# Editing a nanobody against the flagellar export chaperone FliS

The site considered here on FliS, a flagellar export chaperone from *Enterococcus italicus*, posed a problem of mixed chemistry. Its helices presented leucines and a phenylalanine interspersed with charged, mostly acidic, side chains. A binder had to cover the nonpolar surface without stripping water from charges for which it offered no partner. All structures and outcomes described here were computed, and none was measured in an assay.

Target sequence: MNYQNAQANYLANQILSASPNRLIELLFENAIKQTKLAEMAVEKQDILAIHTHLIKAQKIVSELQQSLNPEVNPELTNDLEALYEFIYQKLVTANINKESKSIQEAQKLLMELLETWQTIMVQQ

Starting nanobody (VHH) sequence: QVQLVESGGGLVQAGGSLRLSCAASGSIISKRIIGWYRQAPGKQRELVAAISRDDITYYADSVKGRFTLSRDNAKNTVYLQMNSLKPEDTAVYYCNVILNLNYWGQGTQVTVSS

The two are predicted to dock like this:
């Protein structure tokens, strides 16, 4: 097996074996990606693209909200329930107004949460 | 391990004000989302306010308009200014880094008399 085939097999195995923690990281990363695309769409005044990317970001934040289980992780739920809803509403506001400020605030909060998740939560 | 120390609680009459302090060793205040929580007797701890490193602030509906967060990075301290206090604000108040799930300080007691 040549080097490139070994690397491809290694990567596929990492994706298939993603931990629950890594799956949450991917949700954060994809929500942030959609906010960056929405921000670019605001600069281009592309109303349909703004809507499309903000709806995708809202759906990903809703998935993060649905991942909370207060019976299993009450402390995690206590911190995140309010913050995810706050971020979701910023994305809704951004979509209504087609403006960058609320997109950027949501993005910064998502980035800070991802950074903290990677540093503190992975250590368990 | 994050070390955050709450102070500034006390007894005040309804309508009064208090300023709580959340002091840290090191620079954690400037790098993480800091939350203020409260826990009244027999109730679960609730997040009432949070401030990001970019000064984006969240307030629970029950305190919005009455409580104000601020940060002094030089002192590694976050302040919670509590105005127009009501008896239902009576609780032990805690600060913590958001997602720092297994560490809580002693808190600071706030008691609002009618």
């Amino acid at each position: 097996m040549n080097y490139q085939n070994a690397q491809a097999n290694y990567l596929a195995n990492q994706i298939l074996s993603a931990s629950p923690n890594r799956l949450i990281e991917l949700l954060f990363e994809n929500a942030i990606k959609q906010t960056k695309l929405a921000e670019m769409a605001v600069e281009k005044q592309d109303i349909l693209a703004i809507h499309t990317h903000l709806i995708k970001a809202q759906k990903i934040v809703s998935e993060l909200q649905q991942s909370l289980n207060p019976e299993v992780n009450p402390e995690l739920t206590n911190d995140l329930e309010a913050l995810y809803e706050f971020i979701y509403q910023k994305l809704v506001t951004a979509n209504i107004n087609k403006e960058s400020k609320s997109i950027q605030e949501a993005q910064k909060l998502l980035m800070e949460l991802l950074e903290t998740w990677q540093t503190i939560m992975v250590q368990q | 391990q994050v070390q955050l120390v709450e102070s500034g609680g006390g007894l005040v009459q309804a309508g009064g004000s208090l300023r709580l302090s959340c002091a840290a060793s090191g620079s954690i205040i400037s790098k993480r989302i800091i939350g203020w929580y409260r826990q009244a007797p027999g109730k679960q701890r609730e997040l009432v306010a949070a401030i990001s490193r970019d000064d984006i602030t969240y307030y629970a509906d029950s305190v919005k308009g009455r409580f104000t967060l601020s940060r002094d990075n030089a002192k590694n301290t976050v302040y919670l200014q509590m105005n127009s206090l009501k008896p239902e604000d009576t609780a032990v108040y805690y600060c913590n880094v958001i997602l720092n799930l297994n560490y809580w300080g002693q808190g600071t007691q706030v008691t609002v008399s009618s």

Numbering runs sequentially along each chain rather than by an antibody scheme. Target residues are identified as such, and all others belong to the nanobody.

In the starting model, Ile33 of CDR1 lay against target Glu112 and Leu113. CDR2 stretched from target Glu115 to Phe86, while CDR3 and the framework residues Tyr37 and Arg45 gathered around target Glu75 and Asp79. Each step made two edits to the reference, meaning the best design so far, and was judged against it.

## Step 1: I56E and L99N

With I56E and L99N made, predicted recognition of the target deteriorated sharply. Ile56 in CDR2 had rested on target Glu105, Lys108 and Leu109, and Leu99 in CDR3 on target Leu80 and Thr116. The variant had no reliable bound structure. Both edits put polar groups beside target leucines, a plausible cost, and the starting design remained the reference.

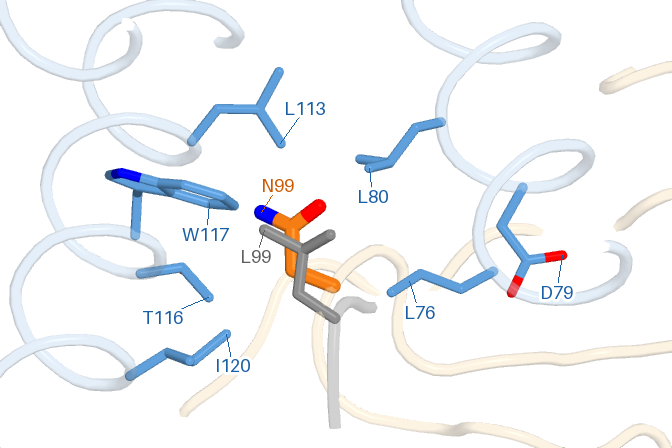
L99N near target Asp79, Leu80 and Thr116, with the old side chain in gray, the new one in orange and target residues in blue. Only one of the repeated predictions is pictured each time, with dashes for its possible hydrogen bonds; the discussion ignores those that don't recur across predictions.

## Step 2: R53K and L101N

The R53K/L101N variant showed much poorer predicted binding and was set aside. In CDR2, lysine reproduced the arginine's backbone hydrogen bond to target Glu112 and its salt bridge with target Glu115. In CDR3, Asn101 gained a hydrogen bond to target Asn73 and stayed against target Glu75, but lost the leucine's contact with target Leu76. The changed contacts made position 101 the likelier cause.

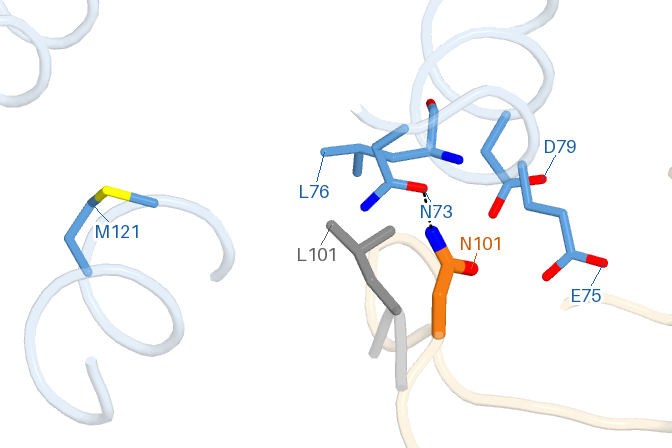
L101N beside target Asn73, Glu75 and Leu76.

## Step 3: D54L and I98M

Given D54L and I98M, the model expected greatly diminished binding, so neither was kept. Asp54 in CDR2 had touched target Lys108 while lying close to the like charge of target Glu112, and Ile98 in CDR3 had packed against target Asp79 and Leu83. No dependable complex emerged. Any relief from repulsion was perhaps outweighed by losing an acid beside the lysine, or by giving up the compact isoleucine.

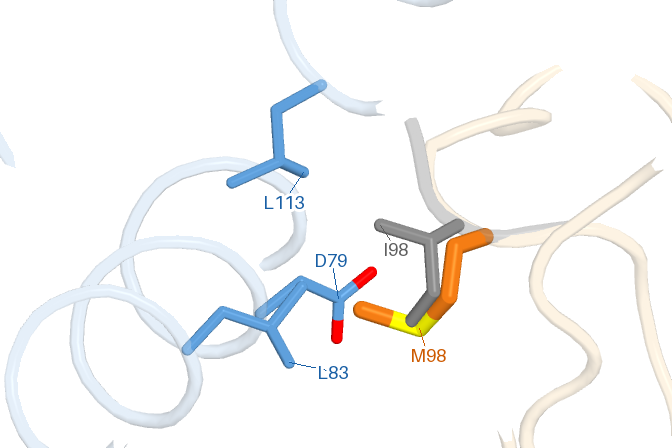
I98M among target Asp79, Leu83 and Leu113.

## Step 4: D54E and Y58D

For the D54E/Y58D variant, modelled binding deteriorated severely and the reference stood. The variant could not be placed on the target with confidence. D54E preserved the charge, whereas Y58D replaced a CDR2 ring lying on target Ala82, Leu83 and Phe86 with a small carboxylate. That looked the greater mismatch, since a nonpolar patch cannot compensate an acid for lost water.

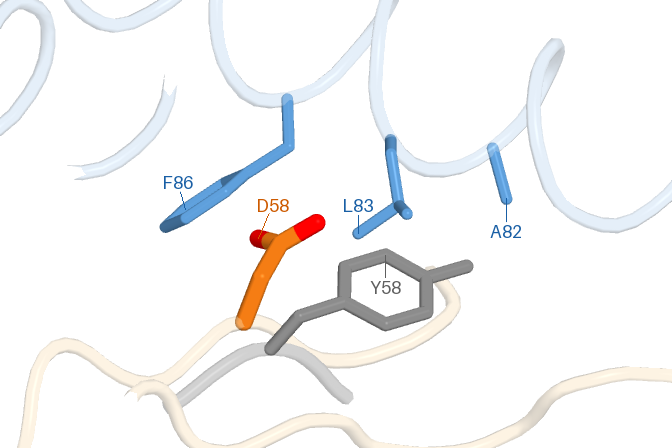
Y58D facing target Ala82, Leu83 and Phe86.

## Step 5: L99Q and L101H

Once L99Q and L101H were made, predicted recognition improved, and this variant became the reference. Gln99 retained the leucine's contacts, added packing on target Leu76 and Leu113, and hydrogen-bonded to the latter's backbone. Where Leu101 had only packed, His101 formed hydrogen bonds to target Glu75 and Asp79, chemistry well suited to an acidic patch. The salt bridge from Arg45 to target Glu75 disappeared. The gain could not be divided between the edits.

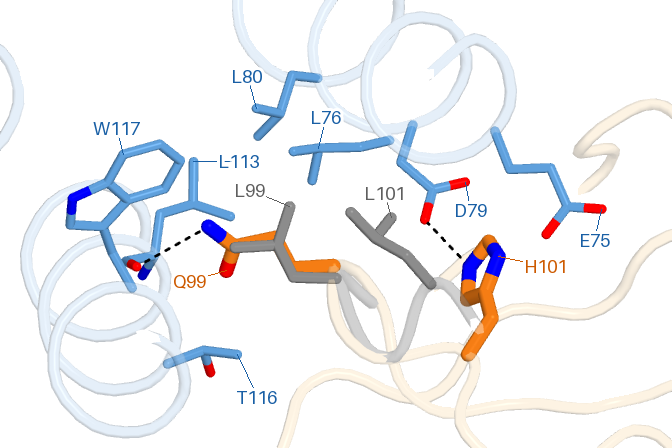
L99Q and L101H with target Glu75, Asp79, Leu80 and Leu113.

## Step 6: Y58Q and N100P

The Y58Q/N100P variant showed far poorer computed binding and was discarded. Its bound position was uncertain. Glutamine withdrew the aromatic ring from target Ala82, Leu83 and Phe86. Asn100 had only grazed target Thr116 and Gln123, but proline could have distorted the CDR3 backbone, so either edit might have been responsible.

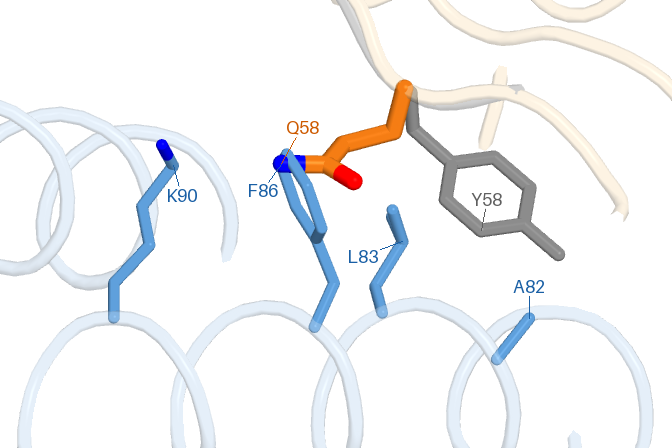
Y58Q, laid onto the earlier design's pose, near target Ala82, Leu83 and Phe86.

## Step 7: I33M and N100F

Given I33M and N100F, the model expected improved binding, and both were carried into a new reference. Met33 kept the isoleucine's contacts with target Glu112 and Leu113, reached target Leu83, and formed a backbone hydrogen bond to target Glu112. Phe100 packed on target Ile120 and Gln123, where asparagine had made little contact. Elsewhere, Trp104 met target Glu75, and Ser52 lost its hydrogen bond to target Glu112. Wider nonpolar coverage by the pair plausibly explained the gain.

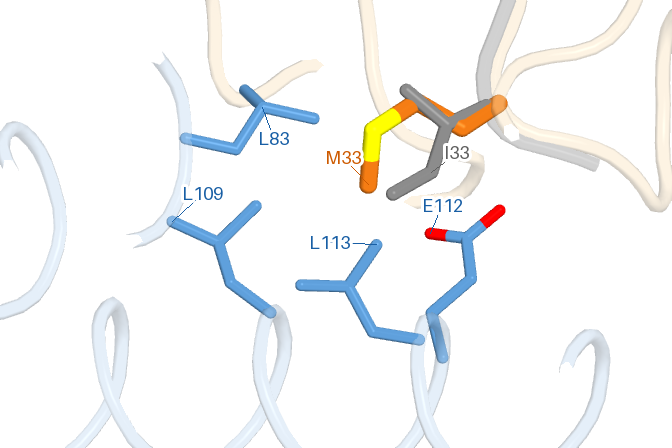
I33M among target Leu83, Glu112 and Leu113.

## Step 8: R53K and T57V

For the R53K/T57V variant, predicted binding persisted essentially unchanged, and the reference was retained. Lys53 again matched the arginine's contacts with target Glu112 and Glu115. Val57 in CDR2, like threonine, merely brushed target Phe86, although neighbouring Ile56 now packed on that ring. This tolerance of lysine strengthened the suspicion that L101N had caused the loss in step 2.

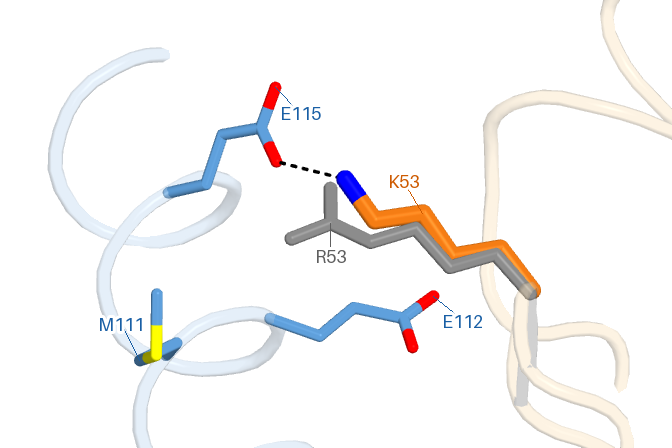
R53K beside target Met111, Glu112 and Glu115.

## Step 9: R53K and Y58V

When R53K was combined with Y58V, predicted recognition deteriorated markedly, and the pair was dropped. Lys53 behaved as before, and Ile56 again reached target Phe86. Val58 still touched target Leu83 and Phe86 but no longer target Ala82. Because R53K had just been tolerated, the valine was the probable cause, suggesting that this patch needed a ring's breadth as well as nonpolar character.

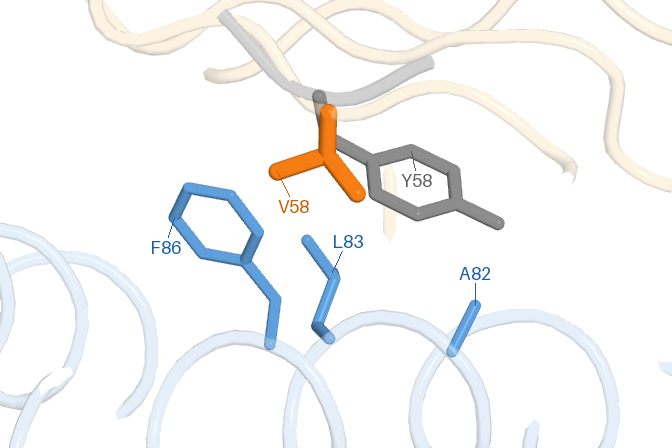
Y58V against target Ala82, Leu83 and Phe86.

## Step 10: D54Y and Q99T

The D54Y/Q99T variant showed much poorer modelled binding and was not adopted. Tyr54 stayed on target Lys108 and removed the like-charge pairing with target Glu112. Thr99 made a backbone hydrogen bond to target Asp79 but lost both of the glutamine's interactions with target Leu113. Met33 also left target Leu113, Ile98 left target Leu83, and Trp104 lost a hydrogen bond to target Glu75. The interface seemed to loosen broadly, though neither edit could be singled out.

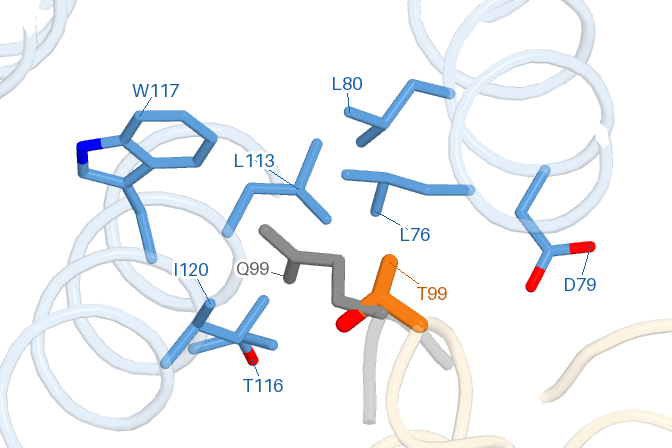
Q99T near target Asp79, Leu80, Leu113 and Thr116.

## Step 11: Q99L and H101S

Given Q99L and H101S, the model expected diminished binding, so the reference stayed. Leu99 kept target Leu80 and Thr116 and reached target Ile120, but gave up target Leu76 and Leu113. Ser101 made no lasting contact, where histidine had packed on target Glu75 and hydrogen-bonded to target Asp79. Met33, Ile98 and Phe100 each lost a contact, while Ile56 gained one. Serine appeared too short to engage the acids.

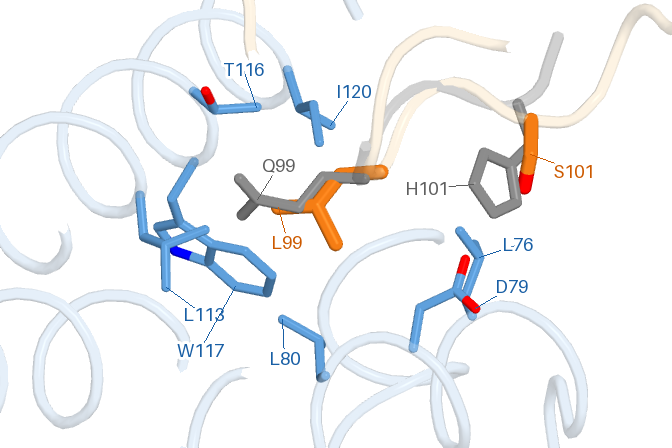
Q99L and H101S with target Leu76, Asp79, Leu80 and Ile120.

## Step 12: I56L and I98L

For the I56L/I98L variant, predicted binding deteriorated steeply, and both isoleucines were retained. Leu56 kept target Glu105 and Leu109 but lost target Lys108, while Leu98 preserved the contacts with target Asp79 and Leu83. Met33 slipped off target Leu113. These small changes hardly explained so large a loss, although isoleucine's branching near the backbone may have mattered at either position.

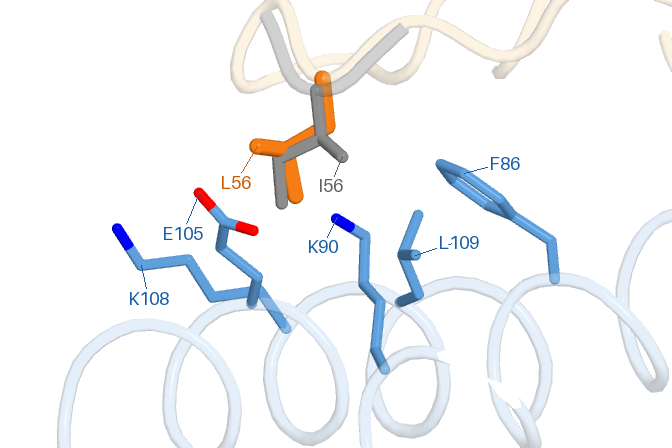
I56L near target Glu105, Lys108 and Leu109.

## Step 13: K31E and R53K

With K31E and R53K made, predicted recognition continued about unaltered, leaving the reference in place. Residue 31 in CDR1 only skimmed target Glu112 with either charge, which probably explained why the reversal was tolerated. Lys53 once more preserved the salt bridge with target Glu115.

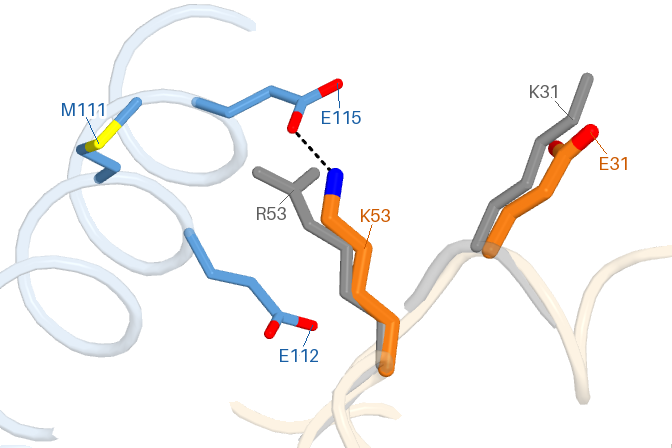
R53K and K31E with target Glu112 and Glu115.

## Step 14: R53A and Y58M

The R53A/Y58M variant showed far poorer predicted binding and was rejected. Ala53 kept the backbone hydrogen bond to target Glu112 but lost the packing there and the salt bridge with target Glu115. Met58 touched target Ala82 and Phe86 but not Leu83. Met33 and Gln99 each lost an interaction with target Leu113. Removing the charge and removing the ring were both credible causes.

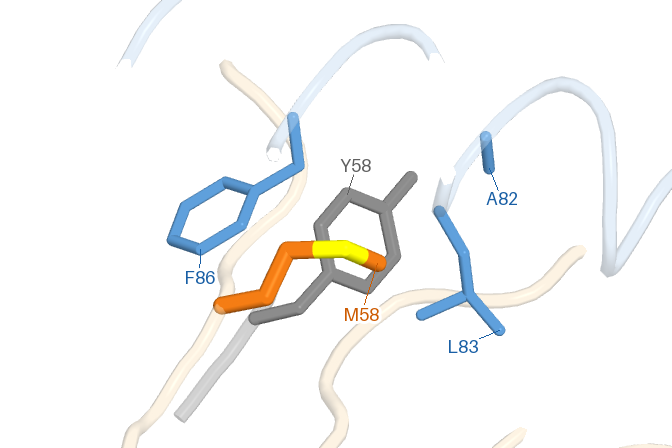
Y58M beside target Ala82, Leu83 and Phe86.

## Step 15: I56F and T57N

Given I56F and T57N, the model expected sharply diminished binding, and neither went forward. No trustworthy complex was obtained. Thr57 had scarcely met target Phe86, whereas Ile56 had fitted against target Glu105, Lys108 and Leu109. A phenyl ring may have been too bulky there, though asparagine could also have disturbed CDR2.

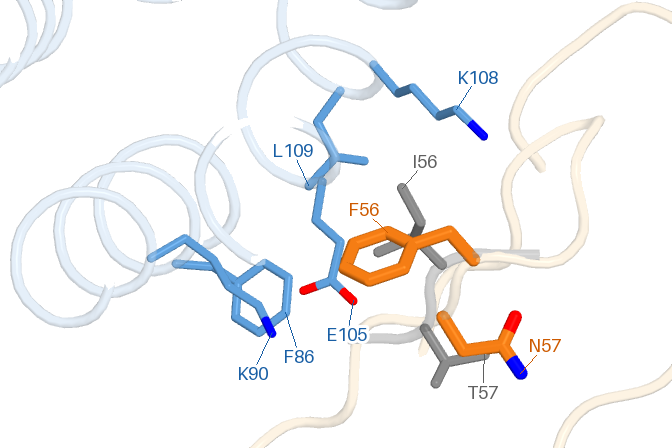
I56F and T57N near target Phe86, Lys108 and Leu109.

## Step 16: R32G and S52I

For the R32G/S52I variant, computed binding deteriorated heavily and the reference held. The binding arrangement was unresolved. Arg32 in CDR1 had only lightly touched target Glu112, Thr116 and Thr119, as Ser52 in CDR2 had target Leu109 and Glu112. Such faint contacts did not explain the result. Glycine may have loosened its loop and removed a helpful charge, or isoleucine may have crowded the interface.

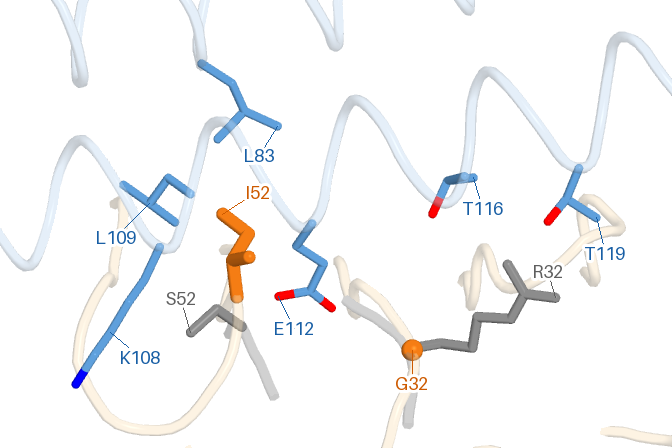
S52I and R32G, laid onto the earlier design's pose, near target Leu109, Glu112 and Thr116.

## Step 17: I98N and F100Q

After I98N and F100Q were made, predicted recognition deteriorated drastically, and the variant was abandoned. It yielded no convincing bound structure. Ile98 had covered target Asp79 and Leu83, and Phe100 had covered target Ile120 and Gln123. Replacing both with amides presumably deprived CDR3 of much of its hydrophobic contact.

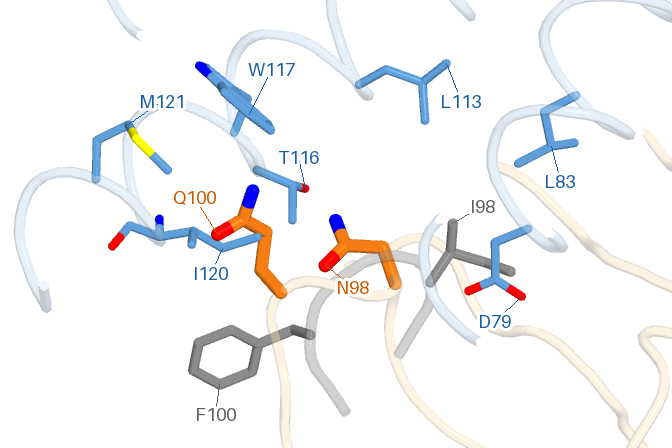
I98N and F100Q, laid onto the earlier design's pose, near target Asp79, Leu83 and Ile120.

## Step 18: S52T and I56Y

The S52T/I56Y variant showed much poorer modelled binding and was not kept. Its placement on the target was again unreliable. Threonine added only a methyl group near target Leu109 and Glu112, while tyrosine introduced a large ring beside target Lys108 and Leu109. The result echoed step 15 and suggested a shape constraint at position 56, without excluding one at position 52.

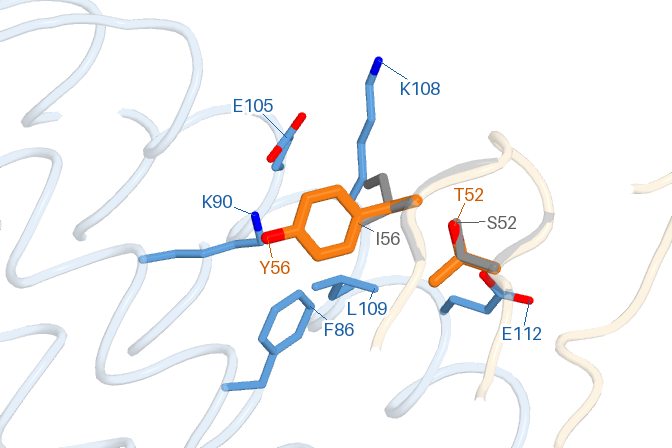
I56Y and S52T, laid onto the earlier design's pose, near target Lys108, Leu109 and Glu112.

## Step 19: T57V and Q99L

Given T57V and Q99L, the model expected improved binding, and the variant became the reference. Val57 remained marginal to target Phe86, on which Ile56 now packed. Leu99 rested on target Leu80 and Thr116, giving up the glutamine's contacts with target Leu76 and Leu113. Phe100 shifted from target Gln123 to Thr116, while Met33 left target Leu113 and Ile98 left target Leu83.

The contacts did not clearly explain the gain. Since T57V had been tolerated without benefit in step 8, avoiding a buried amide at position 99 may have contributed. The result also pointed to H101S as the likely liability in step 11, and to L101H as the likely benefit in step 5.

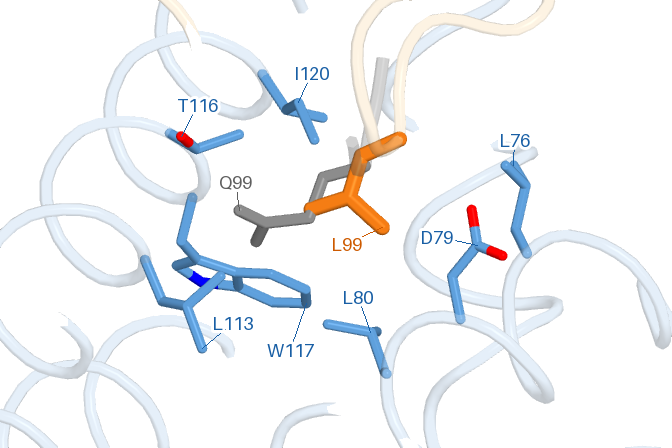
Q99L among target Leu76, Leu80, Leu113 and Thr116.

## What the predictions favored at this site

The best design overall was that of step 19, which carried I33M, T57V, N100F and L101H, with Leu99 restored. Its interface was modelled with confidence, and its predicted binding far exceeded that of the starting nanobody.

Final nanobody sequence: QVQLVESGGGLVQAGGSLRLSCAASGSIISKRMIGWYRQAPGKQRELVAAISRDDIVYYADSVKGRFTLSRDNAKNTVYLQMNSLKPEDTAVYYCNVILFHNYWGQGTQVTVSS

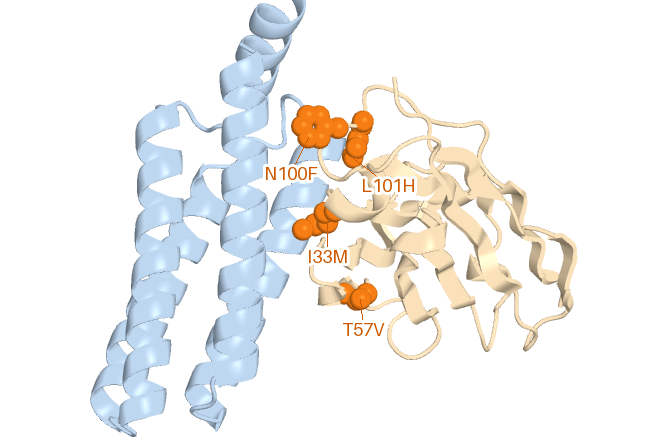
The whole final complex, with the target in pale blue, the binder in pale orange and side chains that differ from the start as orange spheres.

The predictions favored hydrophobic side chains of particular shapes, although paired edits left individual assignments inferential. Met33 covered target Leu83 and Glu112, Ile56 fitted between target Phe86 and Leu109, and Tyr58 spanned target Ala82 and Phe86. In CDR3, Leu99 met target Leu80 and Thr116, and the Phe100 ring covered target Thr116, Thr119 and Ile120.

The target's acids were best served by hydrogen-bond donors and positive charge: Tyr37 and His101 at target Asp79, and arginine or lysine at position 53 for target Glu115. Positions 31 and 57 tolerated some change.

The predictions argued against asparagine or serine at position 101, asparagine or threonine at position 99, and loss of the ring at position 58. Every variant that replaced Ile56 or Ile98, even with leucine, fared far worse. So did those altering Arg32, Ser52 or Asp54, despite the first two making little contact and the last lying near a like charge.